# Designing a minibinder for an Aphanomyces euteiches C2 domain-containing protein

The target is a C2 domain-containing protein from Aphanomyces euteiches.

Target sequence, possibly a single domain: MHPGFPCSIRVTAVRAVQLDNVQKIGRQTPVCVVRVGHESHKSKPHLRGGLEPKWNATMEFHKVAAPSAFVEVEVRNVIIPQSLGKAKFTLSDVLNKTPATEGWFPLYRKKHTAGYVLLRLERIGLADVCPPTMTDDRVSFTIDSTPQEDCEYEQYFV

Starting binder: GLLPVVLSRPVTEDESLAVLRRLVREGYPNVYVQRFRPDRPDRAAQAAALAEARRRRGHLVVDV

Modelled complex:
């Protein structure tokens, strides 16, 4: 049982850049599809958005059961139906210590980066939840050794 | 999992994207760059995120 769950999650798919081009003729028409847990929503397609579509599409996902729920983002071309790239992570990866985040996420096709998507994610109704209770040993995969990278960056702050 | 990258100050969309492109080019898989918009009062959230990243493993702090 996880405090503050079930809850609603709001995802905004703002825009993408540097997408792969899968059409030989004409500009591609990207749509952004987002799944959180078992619920899926999609943006309106950006007609002829090409390699840098803008959607500003807000999607709400309700009764999300746990922080381990996956968030799956896929940008697809509509004209020639084909994936332009995918990202997958858990809610705890991005909302562990904060009720909201905004940032750039890489999209992948197979093993290569296929552009980047700007996402905003928010937990709705979080006022009753204490953020620190969901932090365990999430991940210690800073580039293998955790101490040296973090310490060096702290010494160079503006 | 996905490794959050925390920046030392609020940045524009273009600045945060440039950081991610560099990290991907340098071979950092499974990262995303957390950004706070300069036109929003999110300095306290940024400061809290930076302090937490410095206390915990599992974050990458980039000085910008």
């Amino acid at each position: 049982m996880h405090p503050g769950f079930p809850c609603s999650i709001r995802v905004t798919a703002v825009r993408a850049v540097q997408l792969d081009n899968v059409q030989k003729i004409g500009r591609q028409t990207p749509v952004c599809v987002v799944r959180v847990g078992h619920e899926s929503h999609k943006s309106k397609p950006h007609l002829r958005g090409g390699l840098e579509p803008k959607w500003n599409a807000t999607m709400e996902f309700h009764k999300v059961a746990a922080p381990s729920a996956f968030v799956e983002v896929e940008v697809r071309n509509v004209i020639i139906p084909q994936s332009l790239g995918k990202a997958k992570f858990t809610l705890s990866d991005v909302l562990n210590k904060t009720p909201a985040t905004e940032g750039w996420f890489p999209l992948y096709r197979k093993k290569h980066t296929a552009g980047y998507v700007l996402l905003r994610l928010e937990r709705i109704g979080l006022a009753d939840v204490c953020p620190p209770t969901m932090t365990d040993d999430r991940v210690s995969f800073t580039i293998d050794s955790t101490p040296q990278e973090d310490c060096e960056y702290e010494q160079y702050f503006v | 999992g996905l490794l959050p990258v925390v920046l030392s100050r609020p940045v524009t969309e273009d600045e945060s994207l440039a950081v991610l492109r560099r990290l991907v080019r340098e071979g950092y898989p499974n990262v995303y760059v957390q950004r706070f918009r300069p036109d929003r009062p999110d300095r306290a959230a940024q400061a809290a995120a930076l302090a937490e990243a410095r206390r915990r493993r599992g974050h990458l702090v980039v000085d910008v």

All structures and binding outcomes here come from computation, not from measurement.

## The first helix and the pairing strand

Binder E13, on the first helix, forms a salt bridge with target R15, makes a backbone hydrogen bond to target W104 and rests against target L118, close to the like charge of target E102. Does E to D at position 13 make the association less stable?

Yes, it is predicted to be far less stable, and no reliable pose emerges. Aspartate keeps the charge but is one carbon shorter, so reach probably matters here. The starting design remains the parent, the sequence on which the next variant is built.

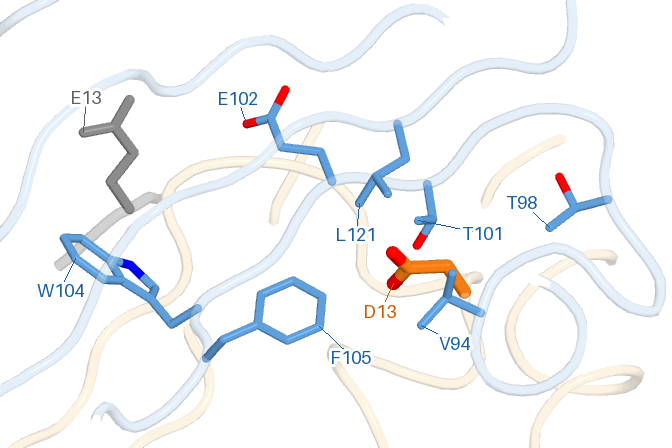
E to D at position 13, laid onto the parent's pose, with the old side chain gray, the new one orange and target residues, including E102 and W104, blue. Dashes in these pictures mark polar contacts in a single prediction; the discussion ignores those that don't recur across predictions.

Binder V33 pairs its backbone with that of target W104, as neighbouring strands do in a sheet. Is V to H at position 33 likely to gain or lose affinity?

It is likely to lose affinity. The binder adopts a different pose, in which H33 only grazes target E102, G103 and W104. Valine's branched side chain favors an extended backbone, and histidine may support the strand pairing less well. The parent keeps V33.

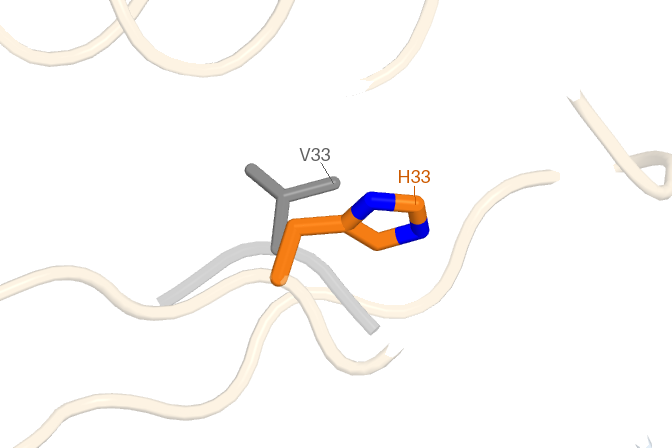
V to H at position 33, with the parent laid onto the new pose.

Back on the helix, binder D14 also forms a salt bridge with target R15. Should D to W at position 14 be considered a gain-of-binding mutation?

No, the prediction is a large loss of binding, and the variant cannot be placed with confidence. Either the missing charge or the bulk of the indole ring could be responsible, so the cause is uncertain. D14 stays.

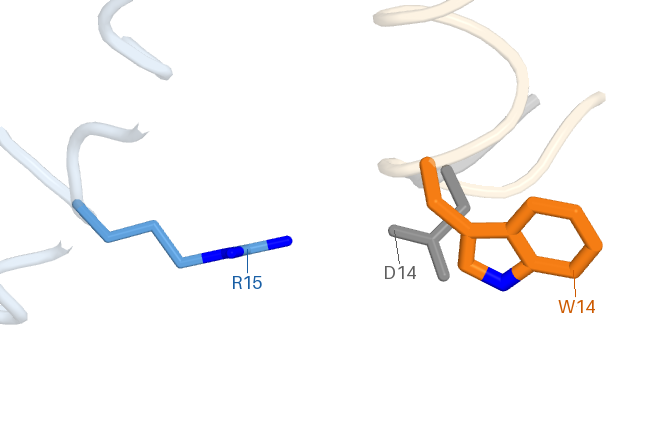
D to W at position 14, laid onto the parent's pose beside target R15.

## The loops and chain ends

Binder L2 lies against target F89, D93 and F105, with a backbone hydrogen bond to D93. Does L to W at position 2 destabilize the complex?

No, computed stability is about the same, and the parent is unchanged. W2 touches those same residues, spreads onto target A87, P106 and Y108, and hydrogen bonds to the backbone of target K88. As the pose shifts, binder Q34 replaces binder Y32 in bonding to target T101. There seems to be room for a large ring, but wider contact brings no clear benefit.

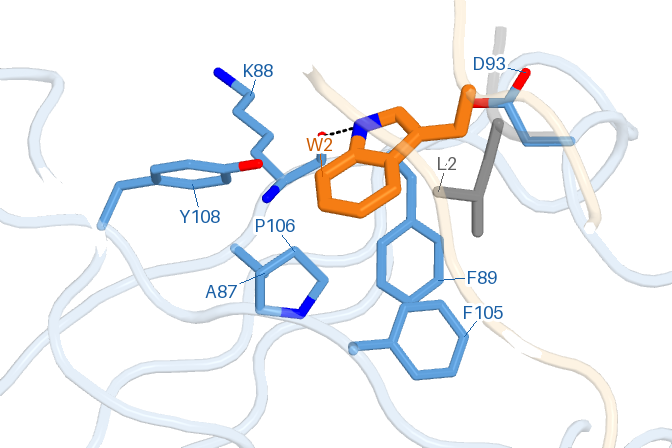
L to W at position 2, among target residues including K88, F89, D93 and F105.

Binder Y28 sits in a loop and makes no lasting contact with the target. Is Y to H at position 28 likely to raise or lower affinity?

Likely neither; predicted affinity holds. H28 also finds no steady partner, although a shift in pose brings binder E13 against target W104. A side chain outside the interface presumably has little to contribute either way, and the mutation is not kept.

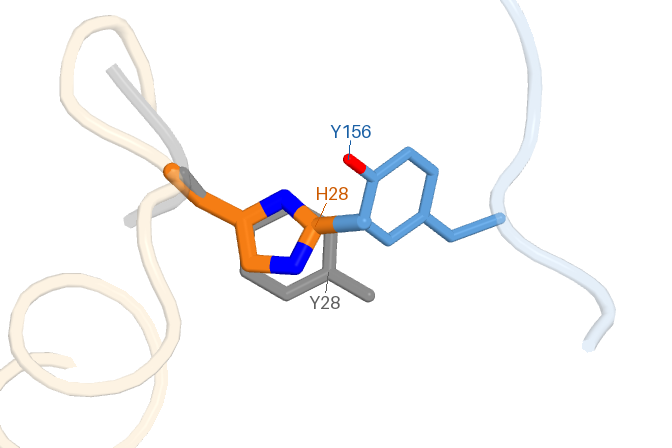
Y to H at position 28, with target Y156.

Binder R35 engages target E102 through a backbone-to-backbone hydrogen bond, packing and a salt bridge. Does R to D at position 35 count as a gain of binding?

No, it is predicted to lose binding and is dropped. D35 hardly reaches target E102. Binder F36 settles against target G103 and L118, but binder D14 loses its salt bridge and binder S16 its hydrogen bond to target W104. Repulsion between the new carboxylate and target E102 plausibly loosens the backbone pairing.

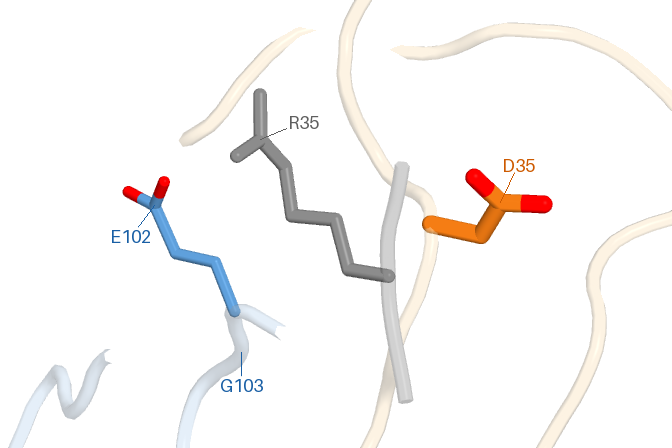
R to D at position 35, with target E102 and G103.

Binder R56 leans on target K97, bringing two positive charges together. Does R to M at position 56 make the association less stable?

No, modelled stability stays about level. Methionine preserves the contact with target K97 and removes the like charge. That repulsion may cost little in the first place, since long, flexible side chains can turn their charged tips toward water. The parent retains R56.

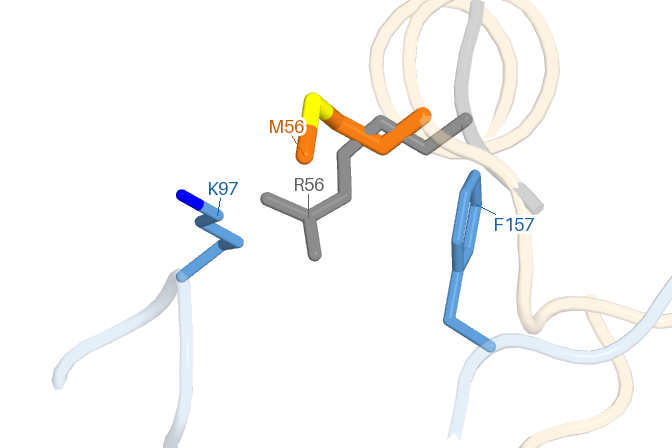
R to M at position 56, with target K97 and F157.

Binder V64 ends the chain and has no regular partner on the target. Would V to I at position 64 be expected to gain or lose affinity?

Neither; affinity is expected to hold. The slightly larger I64 meets target V158 in a shifted pose, but a contact between two chain ends, which are often mobile, is probably worth little. The starting design is still the parent.

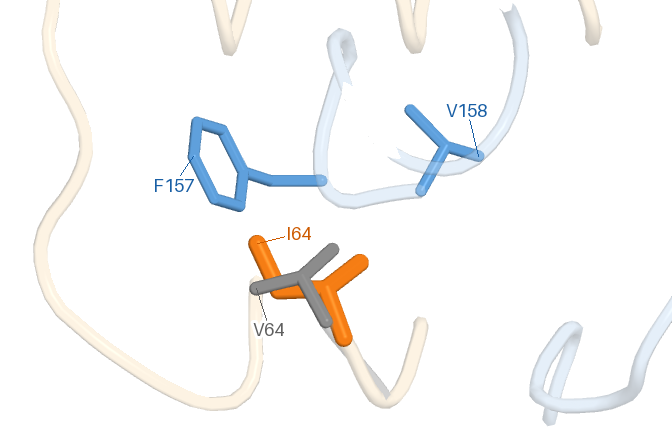
V to I at position 64, with target F157 and V158.

## Around target E102 and W104

Binder R35 still has its salt bridge, packing and backbone bond with target E102. Should R to V at position 35 be considered a gain-of-binding mutation?

Yes, it gains predicted binding, and this variant becomes the parent. V35 gives up the salt bridge but keeps the backbone bond and packing. Binder E13 now touches target W104 and binder Q34 bonds to target T101, while binder S16 loses its hydrogen bond. Valine's preference for an extended backbone may suit the pairing, which appears to matter more here than a positive charge.

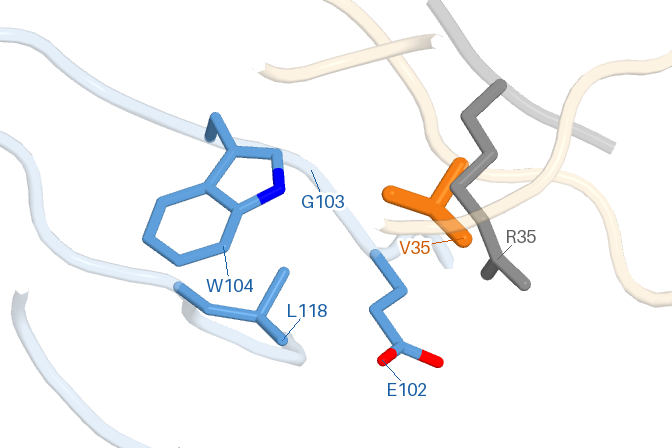
R to V at position 35, with target E102, G103, W104 and L118.

Binder V35 now lies against target E102 and pairs with its backbone. Does V to E at position 35 weaken the association?

Yes, the computed association is far less stable. The backbone bond survives, but E35 puts a negative charge beside target E102 and no longer packs against it. The new contacts of binder E13 and Q34 also disappear. Both acidic residues fare poorly at this position, which points to charge repulsion. V35 stays.

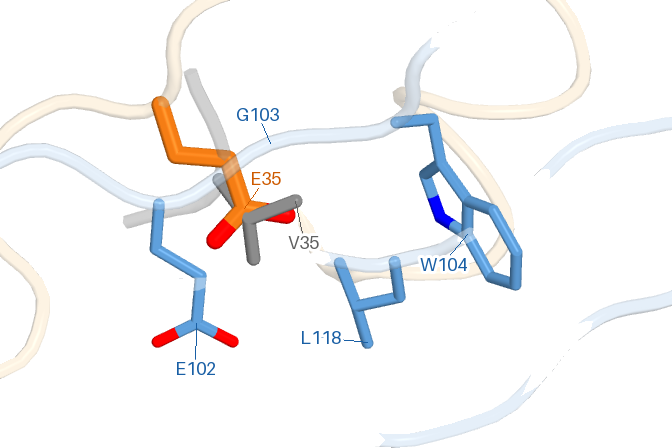
V to E at position 35, with target E102, G103, W104 and L118.

In this parent, binder S16 on the first helix just brushes target W104. Is S to N at position 16 likely to gain or lose affinity?

It is predicted to lose a great deal. N16 does press against target W104, and binder L60 meets target F141. However, binder E13 leaves target L118, binder D14 loses target R15, and binder Q34 loses target T101. The larger side chain may wedge the helix out of position, and the parent keeps serine.

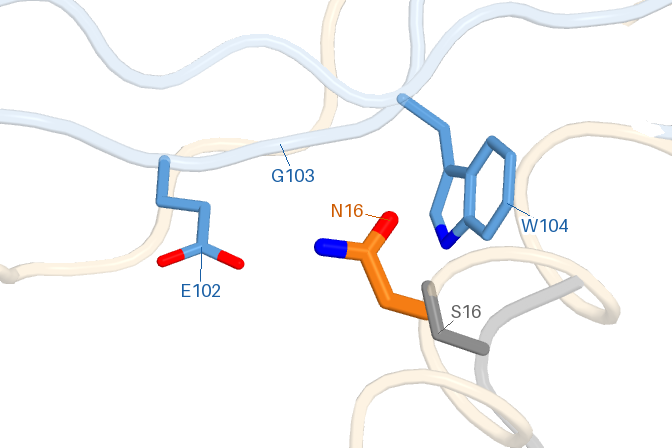
S to N at position 16, with target E102, G103 and W104.

Binder R37, in a loop, forms a salt bridge with target E102 in this parent. Is R to L at position 37 a gain-of-binding mutation?

No, modelled binding falls. L37 makes no lasting target contact, and binder E13 slips off target W104. Unlike valine at position 35, leucine here has no packing or backbone bond to fall back on, which suggests that the charge is what makes R37 useful. It is retained.

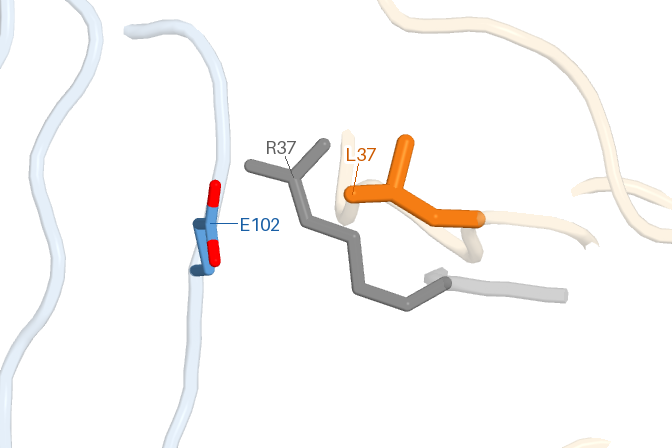
R to L at position 37, with target E102.

## Target D93 and the neighbouring strands

Binder L2 touches target F89, D93 and F105, though in this parent it lacks the backbone hydrogen bond to D93. Does L to M at position 2 make the association less stable?

No, it is predicted to become far more stable, and the variant carrying M2 and V35 is the new parent. M2 keeps the packing and restores the backbone bond. Binder Y32 gains packing with target D93 and a hydrogen bond to its backbone, and binder V35 reaches target G103, while binder E13 and Q34 give up some contacts. Flexible, unbranched methionine may let the surrounding residues settle more comfortably than leucine or tryptophan does.

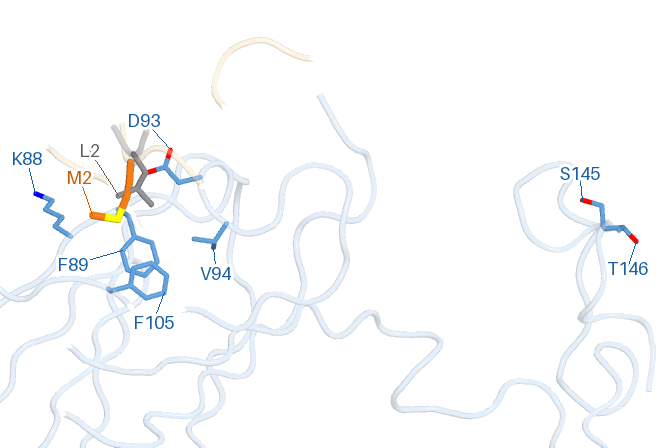
L to M at position 2, among target residues including F89, D93, V94 and F105.

Binder Y32, on the pairing strand, now rests on target D93, V94 and F105 and hydrogen bonds to the backbone of D93. Is Y to V at position 32 likely to raise or lower affinity?

Predicted affinity drops sharply. V32 touches target G103 and F105 but no longer reaches D93 or V94, and binder L20 loses target P106. Although valine suits strands, this site seems to need tyrosine's long ring, its hydroxyl or both. Y32 stays.

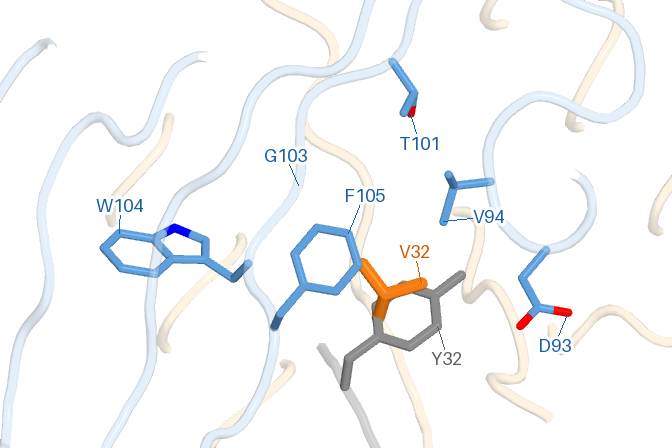
Y to V at position 32, with target residues including D93, V94, G103 and F105.

Binder R40 sits in a loop near the like charge of target R120. Should R to L at position 40 be considered a gain of binding?

No, the computed effect is neutral, and the parent stands. L40 removes the like charge and nestles against target T101 and E102, and the first helix gains some packing. Meanwhile binder D14 loses its salt bridge and binder Y32 loses its hold on target D93, so gains and losses may cancel.

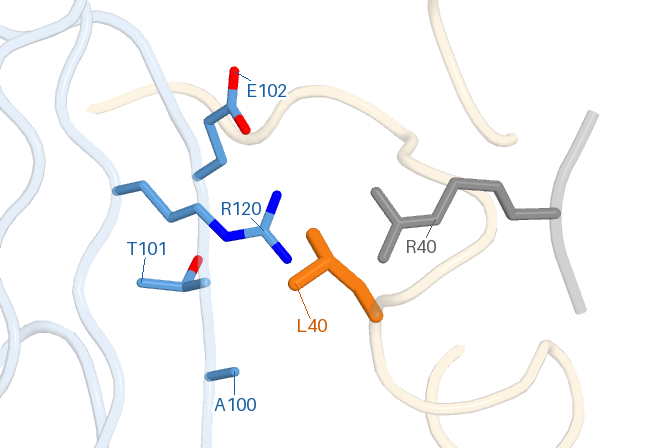
R to L at position 40, with target A100, T101, E102 and R120.

Binder P4, in the first strand, makes only glancing contact with target D93. Does P to H at position 4 destabilize the complex?

No, the predicted association becomes more stable, and the mutation is kept. H4 has no steady target contact, so its own interactions do not explain the result. In the shifted pose, binder E13 regains target L118, binder S16 bonds to target W104 and binder R21 forms a salt bridge with target E52, while binder M2 leaves target F89 and D93. Proline restricts the backbone and lacks an amide hydrogen, so replacing it may relax the strand and reseat the binder.

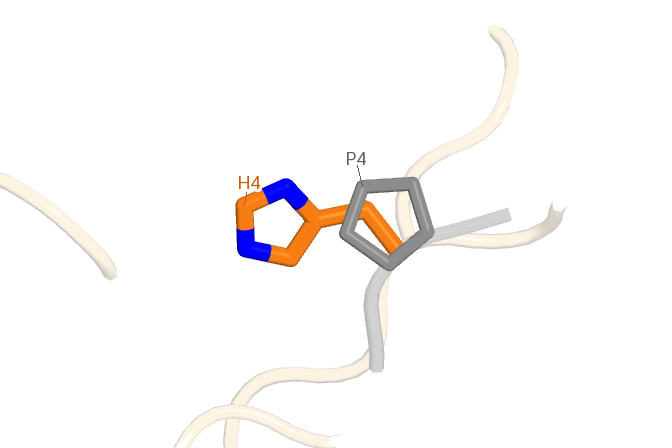
P to H at position 4, with the parent laid onto the new pose.

## The interface as a whole

The best design combines L to M at position 2, P to H at position 4 and R to V at position 35. It is predicted to bind far better than the starting design, and its interface is modelled with confidence.

Final binder: GMLHVVLSRPVTEDESLAVLRRLVREGYPNVYVQVFRPDRPDRAAQAAALAEARRRRGHLVVDV

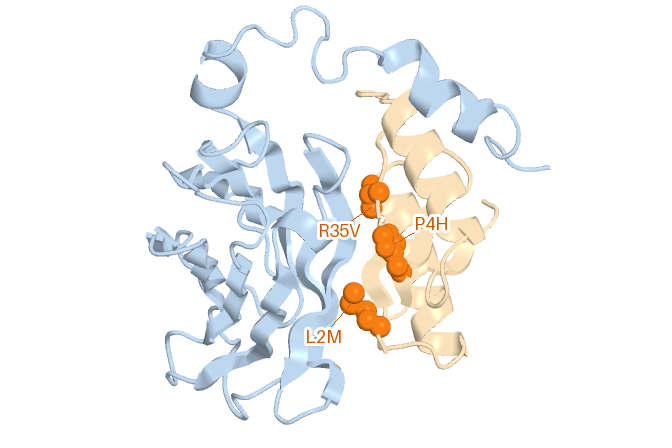
The whole final complex, with the target pale blue, the binder pale orange and the side chains that differ from the start as orange spheres.

The predictions favor a binder that pairs its backbone with the target strand at E102 and W104. Valine suits binder positions 33 and 35, with tyrosine at 32 lying across target G103, W104 and F105, and arginine at 37 answering the charge of target E102. Near the binder's amino terminus, they favor flexible methionine at 2 and histidine over proline at 4, possibly through effects on the overall pose.

On the binder's helix, they favor glutamate at 13 to reach target R15, aspartate over tryptophan at 14, and a small serine at 16 beside target W104. Binder L17, L20 and V24 cover the patch formed by target V17, W104 and Y116, and binder R21 pairs with target E52, although no variant tests these positions.

The changes they disfavor are an acid at binder position 35, histidine at 33, a shorter side chain at 13 or 32, added bulk at 14 or 16, and loss of the charge at 37. Extra contact at the chain ends, or removal of the like charges at 40 and 56, brings no clear predicted gain.